Editing a minibinder against a STAS/SEC14 domain-containing protein

The target is a STAS/SEC14 domain-containing protein from Flavobacteriaceae.

Target sequence: MEEILRTIELEFTTLEFHENFVISRVREGVIISKKQVHDLVEVCSDIYKGKKFVYISKRVNNYNVDPTIYLNIKHVKNLAGIAIVSTKASSINMANFEQVFSKVPFSVFMEMEDALEWVKDILAK

Starting binder sequence: METLEEVAEMSAELLREIVDSEEEYEELKRMLDEVVGGGNVKALRAAFNAIKSVKDEGASKEQLFRVAKMMFGYLIEYYREQQ

The predicted pose of the binder on its target:
């Protein structure tokens, strides 16, 4: 595992920042919508300051995503991709639905190691 | 691979299982028909799988109705933007 730069607690998630990726662990029962995305973009912009990064969601809890957030995700210019890590069927199926509408590279993995390899591939471009 | 018609039938059956009233079913069914009119079997199947998974994990009918309405609403808006 790469060095952890910072850990930030938001109302709805715990963010673990690394040099070029951030791991998010969203809390039980949360709905990710425009407000949550705004907060995430604000914090990630403060940390990365325009540097390219990948957002990794480790889905250990049940929560929902309002898919309309993907209509505007392309405006986050330094977001190089989104990775979902989960072994739960419901989380994987929801991620597959979200993937259909994503405007940035979006991949689903069962293991964090595979997601981290993908981060390297995405950022090497 | 299921056809769009097959996935639409499966989705309608699932809607019957997740609502508390005929009014709720009719609302979701109208939305489903519009989604089917968009012609994207891959998107409809993804929505079906997501709703089914949430149901299988024990979500309440209120939660399932909200999830289905949100997903179908998004697909309808998505087709509108593509036009």
């Amino acid at each position: 595992m790469e060095e952890i730069l910072r850990t930030i607690e938001l109302e709805f998630t715990t963010l673990e920042f690394h040099e070029n990726f951030v791991i998010s662990r969203v809390r039980e029962g949360v709905i990710i919508s425009k407000k949550q995305v705004h907060d995430l973009v604000e914090v990630c912009s403060d940390i990365y300051k325009g540097k390219k990064f990948v957002y990794i969601s480790k889905r250990v809890n049940n929560y929902n995503v309002d898919p309309t957030i993907y209509l505007n995700i392309k405006h986050v210019k330094n977001l190089a991709g989104i990775a979902i890590v989960s072994t739960k069927a419901s989380s994987i199926n929801m991620a597959n639905f979200e993937q259909v509408f994503s405007k940035v590279p979006f991949s689903v993995f069962m293991e964090m190691e595979d997601a981290l390899e993908w981060v390297k591939d995405i950022l090497a471009k | 691979m299921e056809t769009l018609e097959e996935v639409a039938e499966m989705s309608a059956e699932l809607l019957r299982e997740i609502v508390d009233s005929e009014e709720e079913y009719e609302e979701l069914k109208r939305m489903l028909d519009e989604v089917v009119g968009g012609g994207n079997v891959k998107a409809l199947r993804a929505a079906f799988n997501a709703i089914k998974s949430v149901k299988d994990e024990g979500a309440s009918k209120e939660q399932l109705f909200r999830v289905a309405k949100m997903m179908f609403g998004y697909l309808i808006e998505y087709y509108r933007e593509q036009q």

Every complex described here is a computed model, and every binding outcome is a prediction rather than a measurement.

For the A46G and E57L mutant, the interface is predicted to bind worse, with no reliable pose. In the binder's third helix, Ala46 rests against target Phe97 and Glu57 hydrogen-bonds to target Ser90. Glycine can loosen a helix and leucine's side chain cannot hydrogen-bond, so either could be responsible.

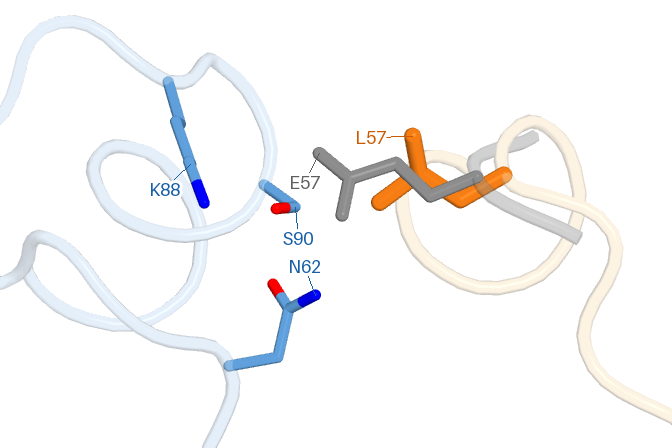
E57L near target Asn62, Lys88 and Ser90, with the old side chain gray, the new one orange and target residues blue. Each close-up shows one of several predicted models, with close polar atoms joined by dashes; only those that persist from model to model count as bonds in the text.

The M71E mutant is classified as affinity-reducing in the prediction and also lacks a dependable pose. Met71, in the binder's fourth helix, lies against target Met94 and Phe97, a greasy patch where a charge is probably costly to bury.

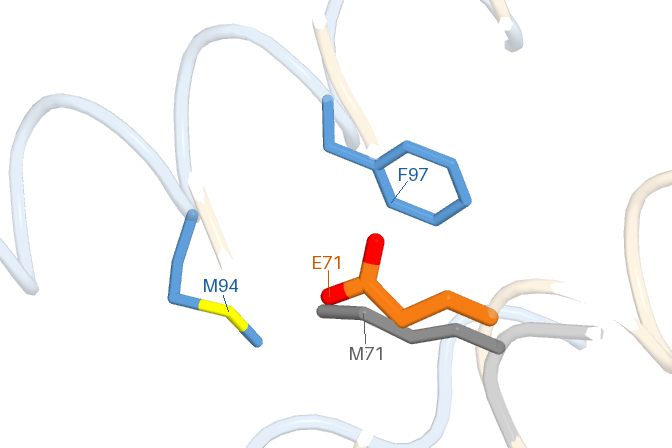
M71E beside target Met94 and Phe97.

As for Y74S, the binder is predicted to end up binding far better. Tyr74, in the fourth helix, touches target Pro67, Thr68, Leu71 and Phe101, while serine keeps only Pro67 and Phe101. Elsewhere, binder Glu57 gains a salt bridge to target Lys88, and binder Glu77 and Tyr78 reach target Thr68 and Leu71, respectively. The bulky ring may have been keeping the helix from settling. This mutant becomes the parent sequence, the baseline for further edits.

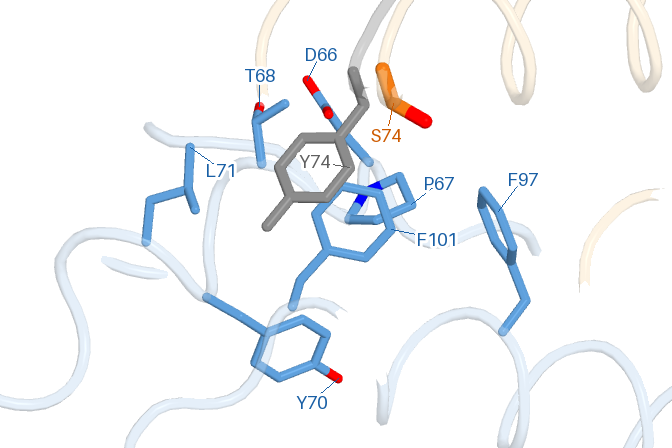
Y74S among target Pro67, Thr68, Leu71 and Phe101.

Predicted binding under L75V is greatly impaired. Binder Leu75 spans target Phe97 and Phe101, but the shorter valine reaches only Phe97. Being hydrophobic is apparently not enough here.

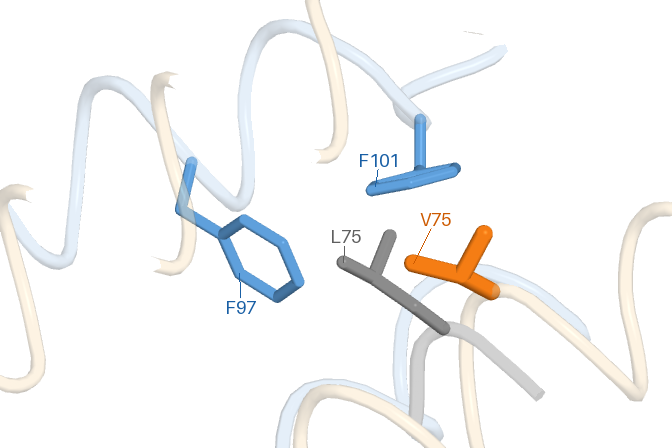
L75V with target Phe97 and Phe101.

With the parent sequence as the baseline, N49Y with L75E sharply lowers predicted affinity, leaving no credible pose. Binder Asn49 only grazes target Asn93, whereas Leu75 sits against both phenylalanines. A charge facing those rings is the likelier problem, though the new tyrosine may contribute.

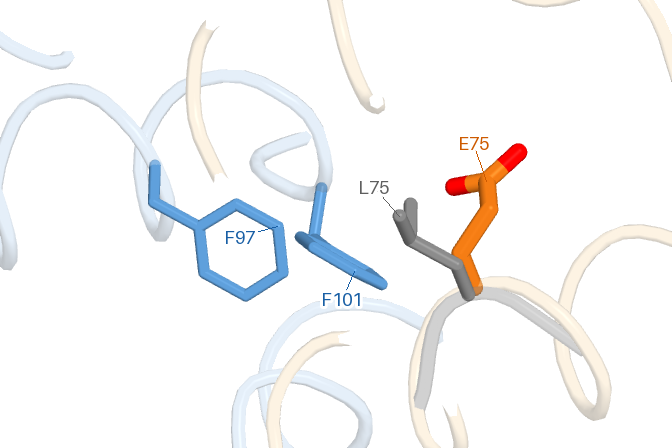
L75E laid onto the earlier design's pose, near target Phe97 and Phe101.

For the V54N mutant, the interface is expected to bind better. Valine and asparagine alike just brush target Ser90 and Met94 from the third helix, and binder Ser53 loses its packing against target Asn93. The contacts do not explain the gain. V54N joins the parent sequence.

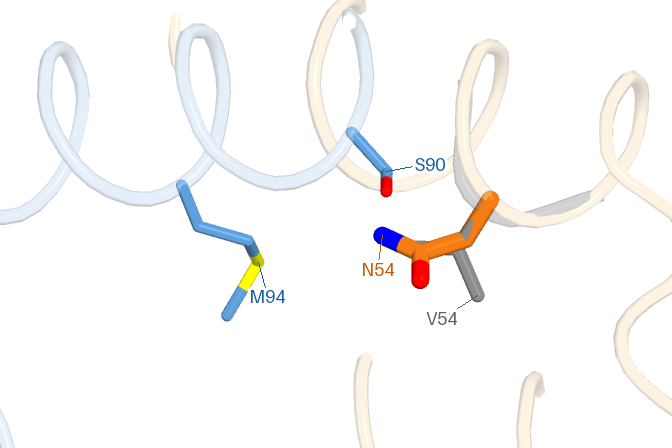
V54N next to target Ser90 and Met94.

The mutant carrying A43D and M71N is classified as affinity-enhancing in the model. Binder Ala43 rests on target Val100, while aspartate only skims Val100 and Phe97. Asn71 keeps target Phe97 but gives up Met94. Binder Ser53 regains target Asn93, and binder Gln63 forms a hydrogen bond to target Asn64. A neutral amide may suit position 71 better than glutamate did, but neither edit can be credited alone. Both are carried forward.

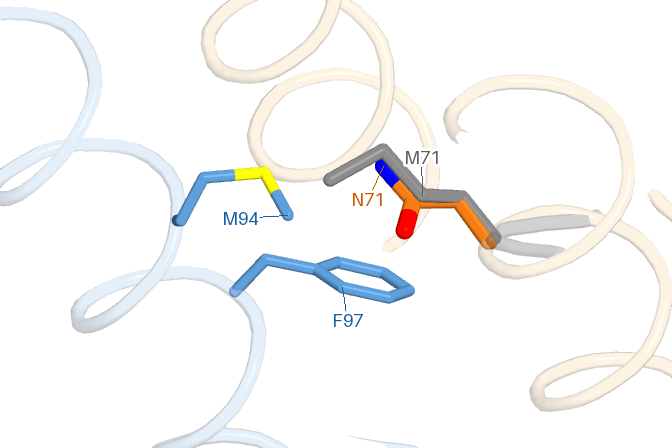
M71N beside target Met94 and Phe97.

As for A47S, the binder is expected to bind about as well as before. Both small side chains touch target Phe97 from the third helix, so the added hydroxyl seems to matter little. The parent sequence keeps alanine.

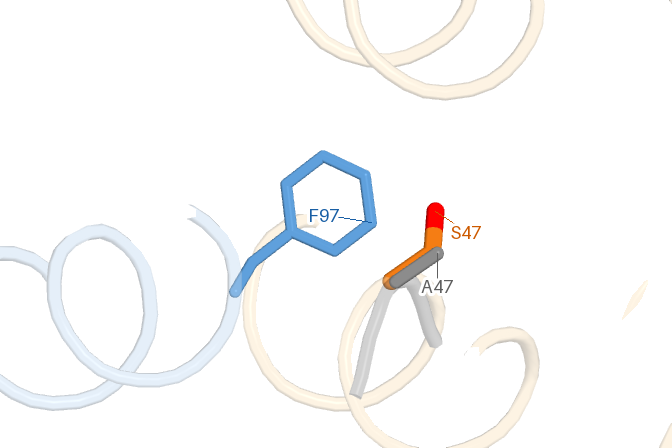
A47S against target Phe97.

Binding under D43N is predicted to be preserved. Asparagine sits more fully against target Val100 than aspartate does, while binder Ser53 loses touch with target Ala89. The charge at position 43 appears dispensable, but with no gain, aspartate stays.

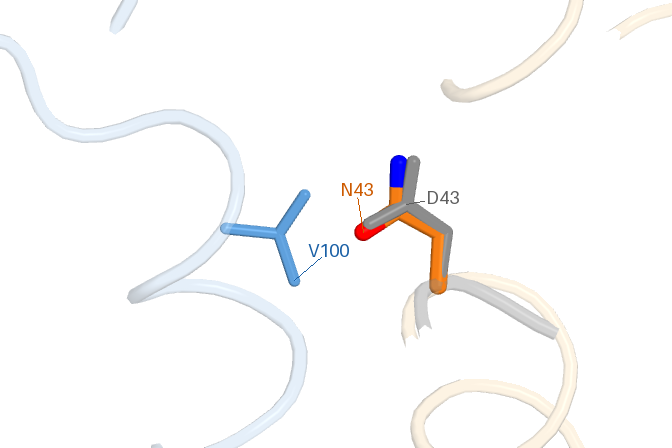
D43N near target Val100.

Relative to the parent sequence, D43W with V67K lowers computed affinity. Tryptophan lies against target Val100, and in the fourth helix, lysine trades valine's contact with target Met94 for a hydrogen bond to target Asn64. Binder Tyr78 gains a hydrogen bond to target Lys103, but binder Asn49, Ala50 and Ser53 lose contact with target Asn93, Met94 and Ala89, respectively. The new bonds seem not to repay the lost packing, whichever edit is responsible.

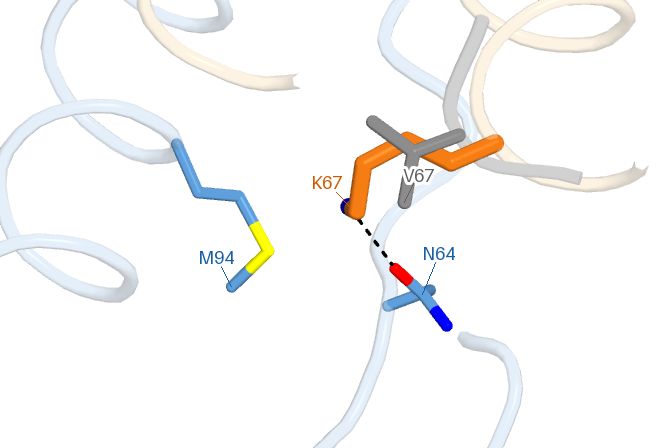
V67K with target Asn64 and Met94.

For the L75N and E77N mutant, the interface is predicted to bind much worse, and no trustworthy pose emerges. In the parent sequence, Glu77 touches target Thr68 and Leu75 covers the target's phenylalanine pair. Given the valine result, losing leucine is the stronger suspect, although the edits are not separated.

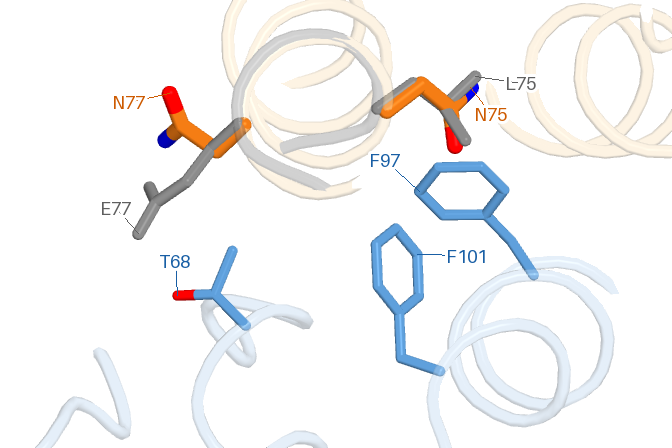
L75N and E77N laid onto the earlier design's pose, with target Thr68, Phe97 and Phe101.

The E24Q mutant is predicted to be affinity-neutral and is not kept. This position, in the binder's second helix, makes no consistent target contact with either side chain. Binder Ser53 and Gln63 let go of target Ala89 and Asn64, suggesting that those contacts count for little.

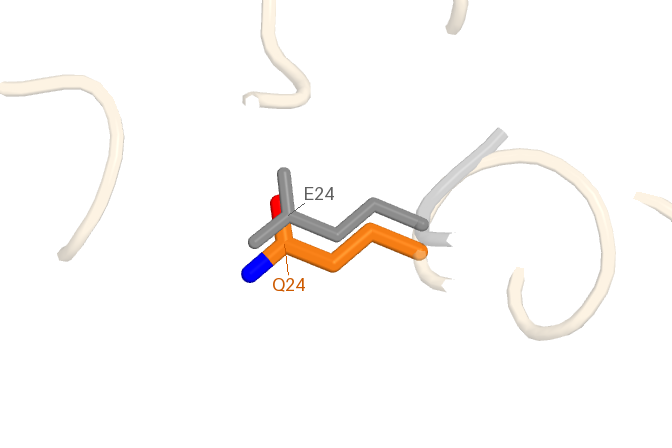
E24Q, with no target residue close enough to draw.

As for D43N with L75M, the binder ends up binding worse in the model. Asn43 again meets target Val100, and binder Ser53 again loses target Ala89. Methionine, like valine, holds target Phe97 but misses Phe101. Since D43N alone was neutral, L75M is the probable cause, pointing to a need for leucine's particular shape.

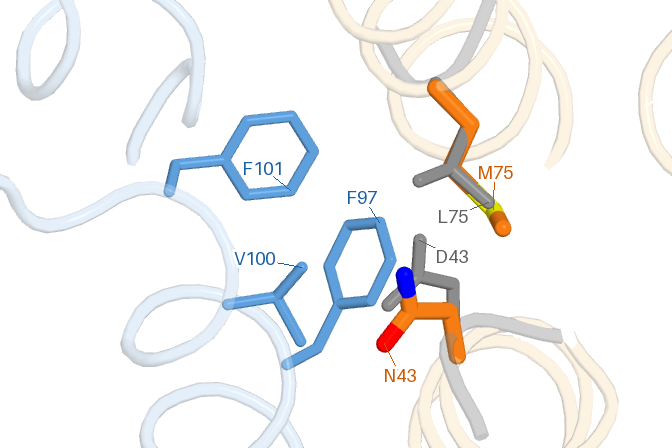
L75M and D43N with target Phe97, Val100 and Phe101.

Computed binding under S74Y is severely impaired, with no convincing pose. The edit restores the original ring where serine fits against target Pro67 and Phe101. This supports the idea that tyrosine crowds the site, even after the intervening edits.

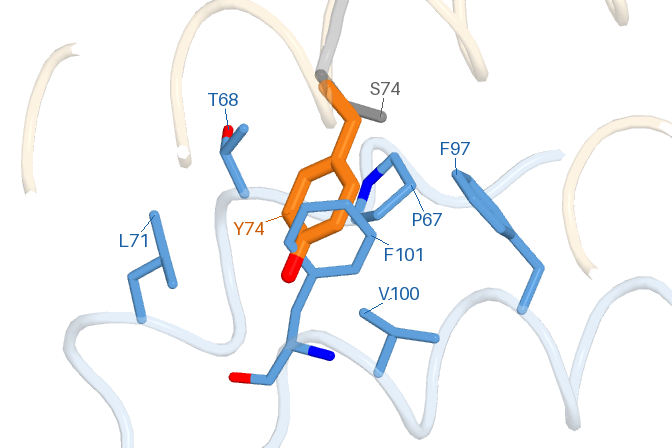
S74Y laid onto the earlier design's pose, among target Pro67, Thr68, Leu71 and Phe101.

Against the parent sequence, E57R lowers predicted affinity. Binder Glu57 lies against target Lys88 and hydrogen-bonds to the backbone of Ala89 and Ser90, as well as to the Ser90 side chain. Arginine touches target Asn62 and Ser90 but makes none of these bonds. Those target residues begin a helix, where exposed backbone NH groups typically welcome a carboxylate, and the nearby lysine probably disfavors another positive charge.

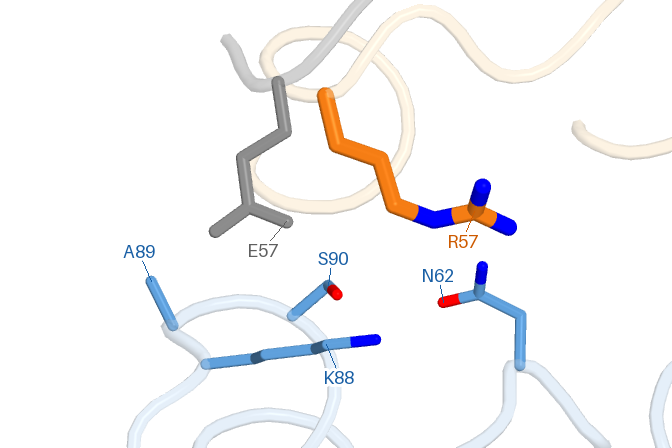
E57R near target Asn62, Lys88, Ala89 and Ser90.

For the E77Y and Y78L mutant, the interface is predicted to bind better. Near the end of the binder's fourth helix, Tyr77 keeps glutamate's contact with target Thr68 and adds Leu71, while Leu78 retains tyrosine's contacts with target Leu71 and Phe101. Together they may cover this largely nonpolar surface more snugly. Both enter the parent sequence.

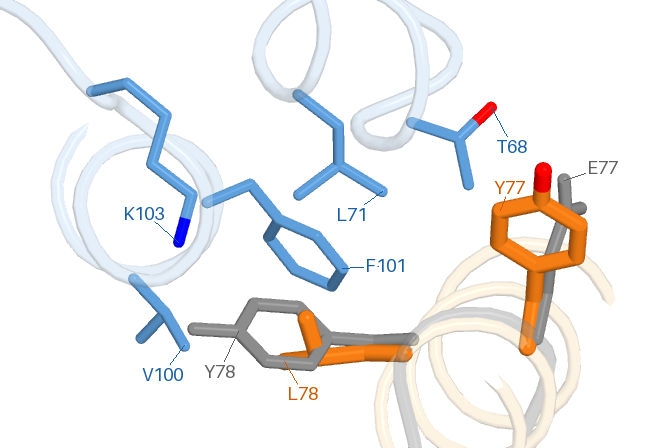
E77Y and Y78L with target Thr68, Leu71 and Phe101.

The mutant with A47E and S74D is classified as strongly affinity-reducing in the prediction and yields no reliable pose. Binder Ala47 faces target Phe97, and binder Ser74 faces target Pro67 and Phe101. Each edit puts a charge against nonpolar rings, so either could be at fault.

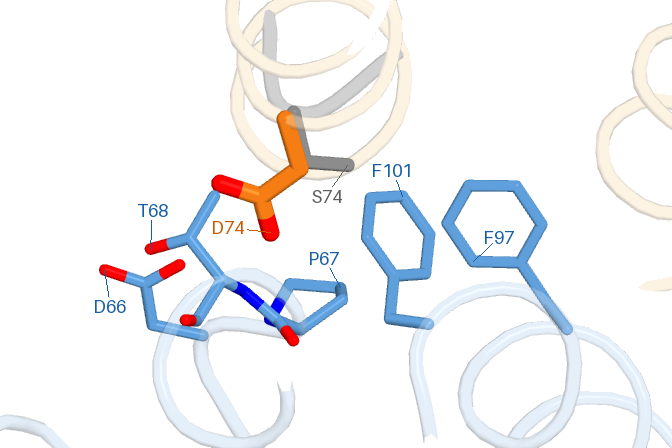
S74D laid onto the earlier design's pose, near target Asp66, Pro67, Phe97 and Phe101.

As for A46P with A47G, predicted binding ends up about where it was. Proline keeps alanine's contact with target Phe97, glycine weakens its own to a graze, and binder Asn49 gains a backbone hydrogen bond to target Asn93. Both substitutions usually destabilize helices, and the contacts do not fully explain the tolerance. Neither is kept.

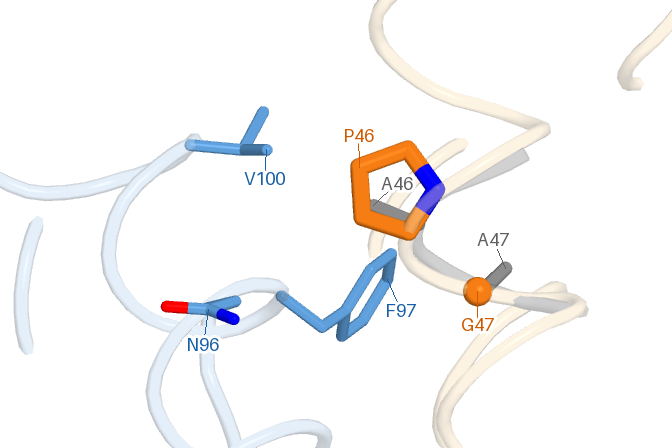
A46P and A47G beside target Asn96, Phe97 and Val100.

The best design overall carries A43D, V54N, M71N, Y74S, E77Y and Y78L. It has a confidently modeled interface and is predicted to bind far better than the starting binder.

Final binder sequence: METLEEVAEMSAELLREIVDSEEEYEELKRMLDEVVGGGNVKDLRAAFNAIKSNKDEGASKEQLFRVAKMNFGSLIYLYREQQ

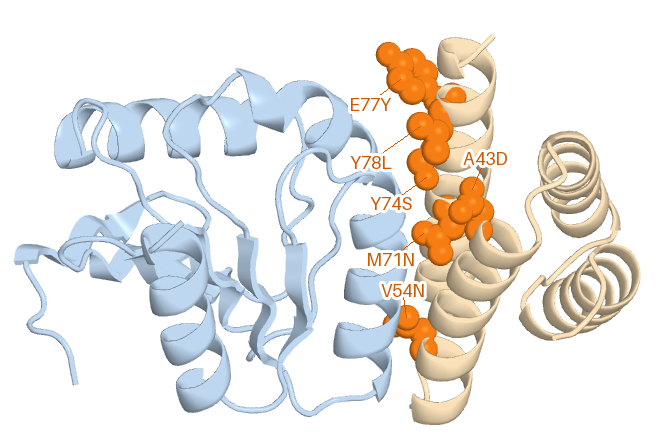
The final complex, with the target pale blue, the binder pale orange and side chains that differ from the start as orange spheres.

The predictions favor a binder whose third and fourth helices fit closely around the target's Phe97 and Phe101. On the binder, position 75 wants leucine, which reaches both rings where valine and methionine do not. Position 74 wants a small, uncharged residue such as serine. Small side chains at 46 and 47 and asparagine at 71 line target Phe97, while the pairing of Tyr77 and Leu78 covers target Thr68, Leu71 and Phe101.

At the polar end of the site, the models favor binder Glu57 bonding to target Ala89 and Ser90, with binder Ser53 hydrogen-bonding to target Asn93. Asparagine is preferred to valine at binder position 54, for reasons that remain unclear. The binder edits to avoid are tyrosine at 74, arginine at 57, glutamate at 71 and the replacement of Leu75. Charges at 47, 67, 74 and 75 also look risky, though each was tried only alongside another edit.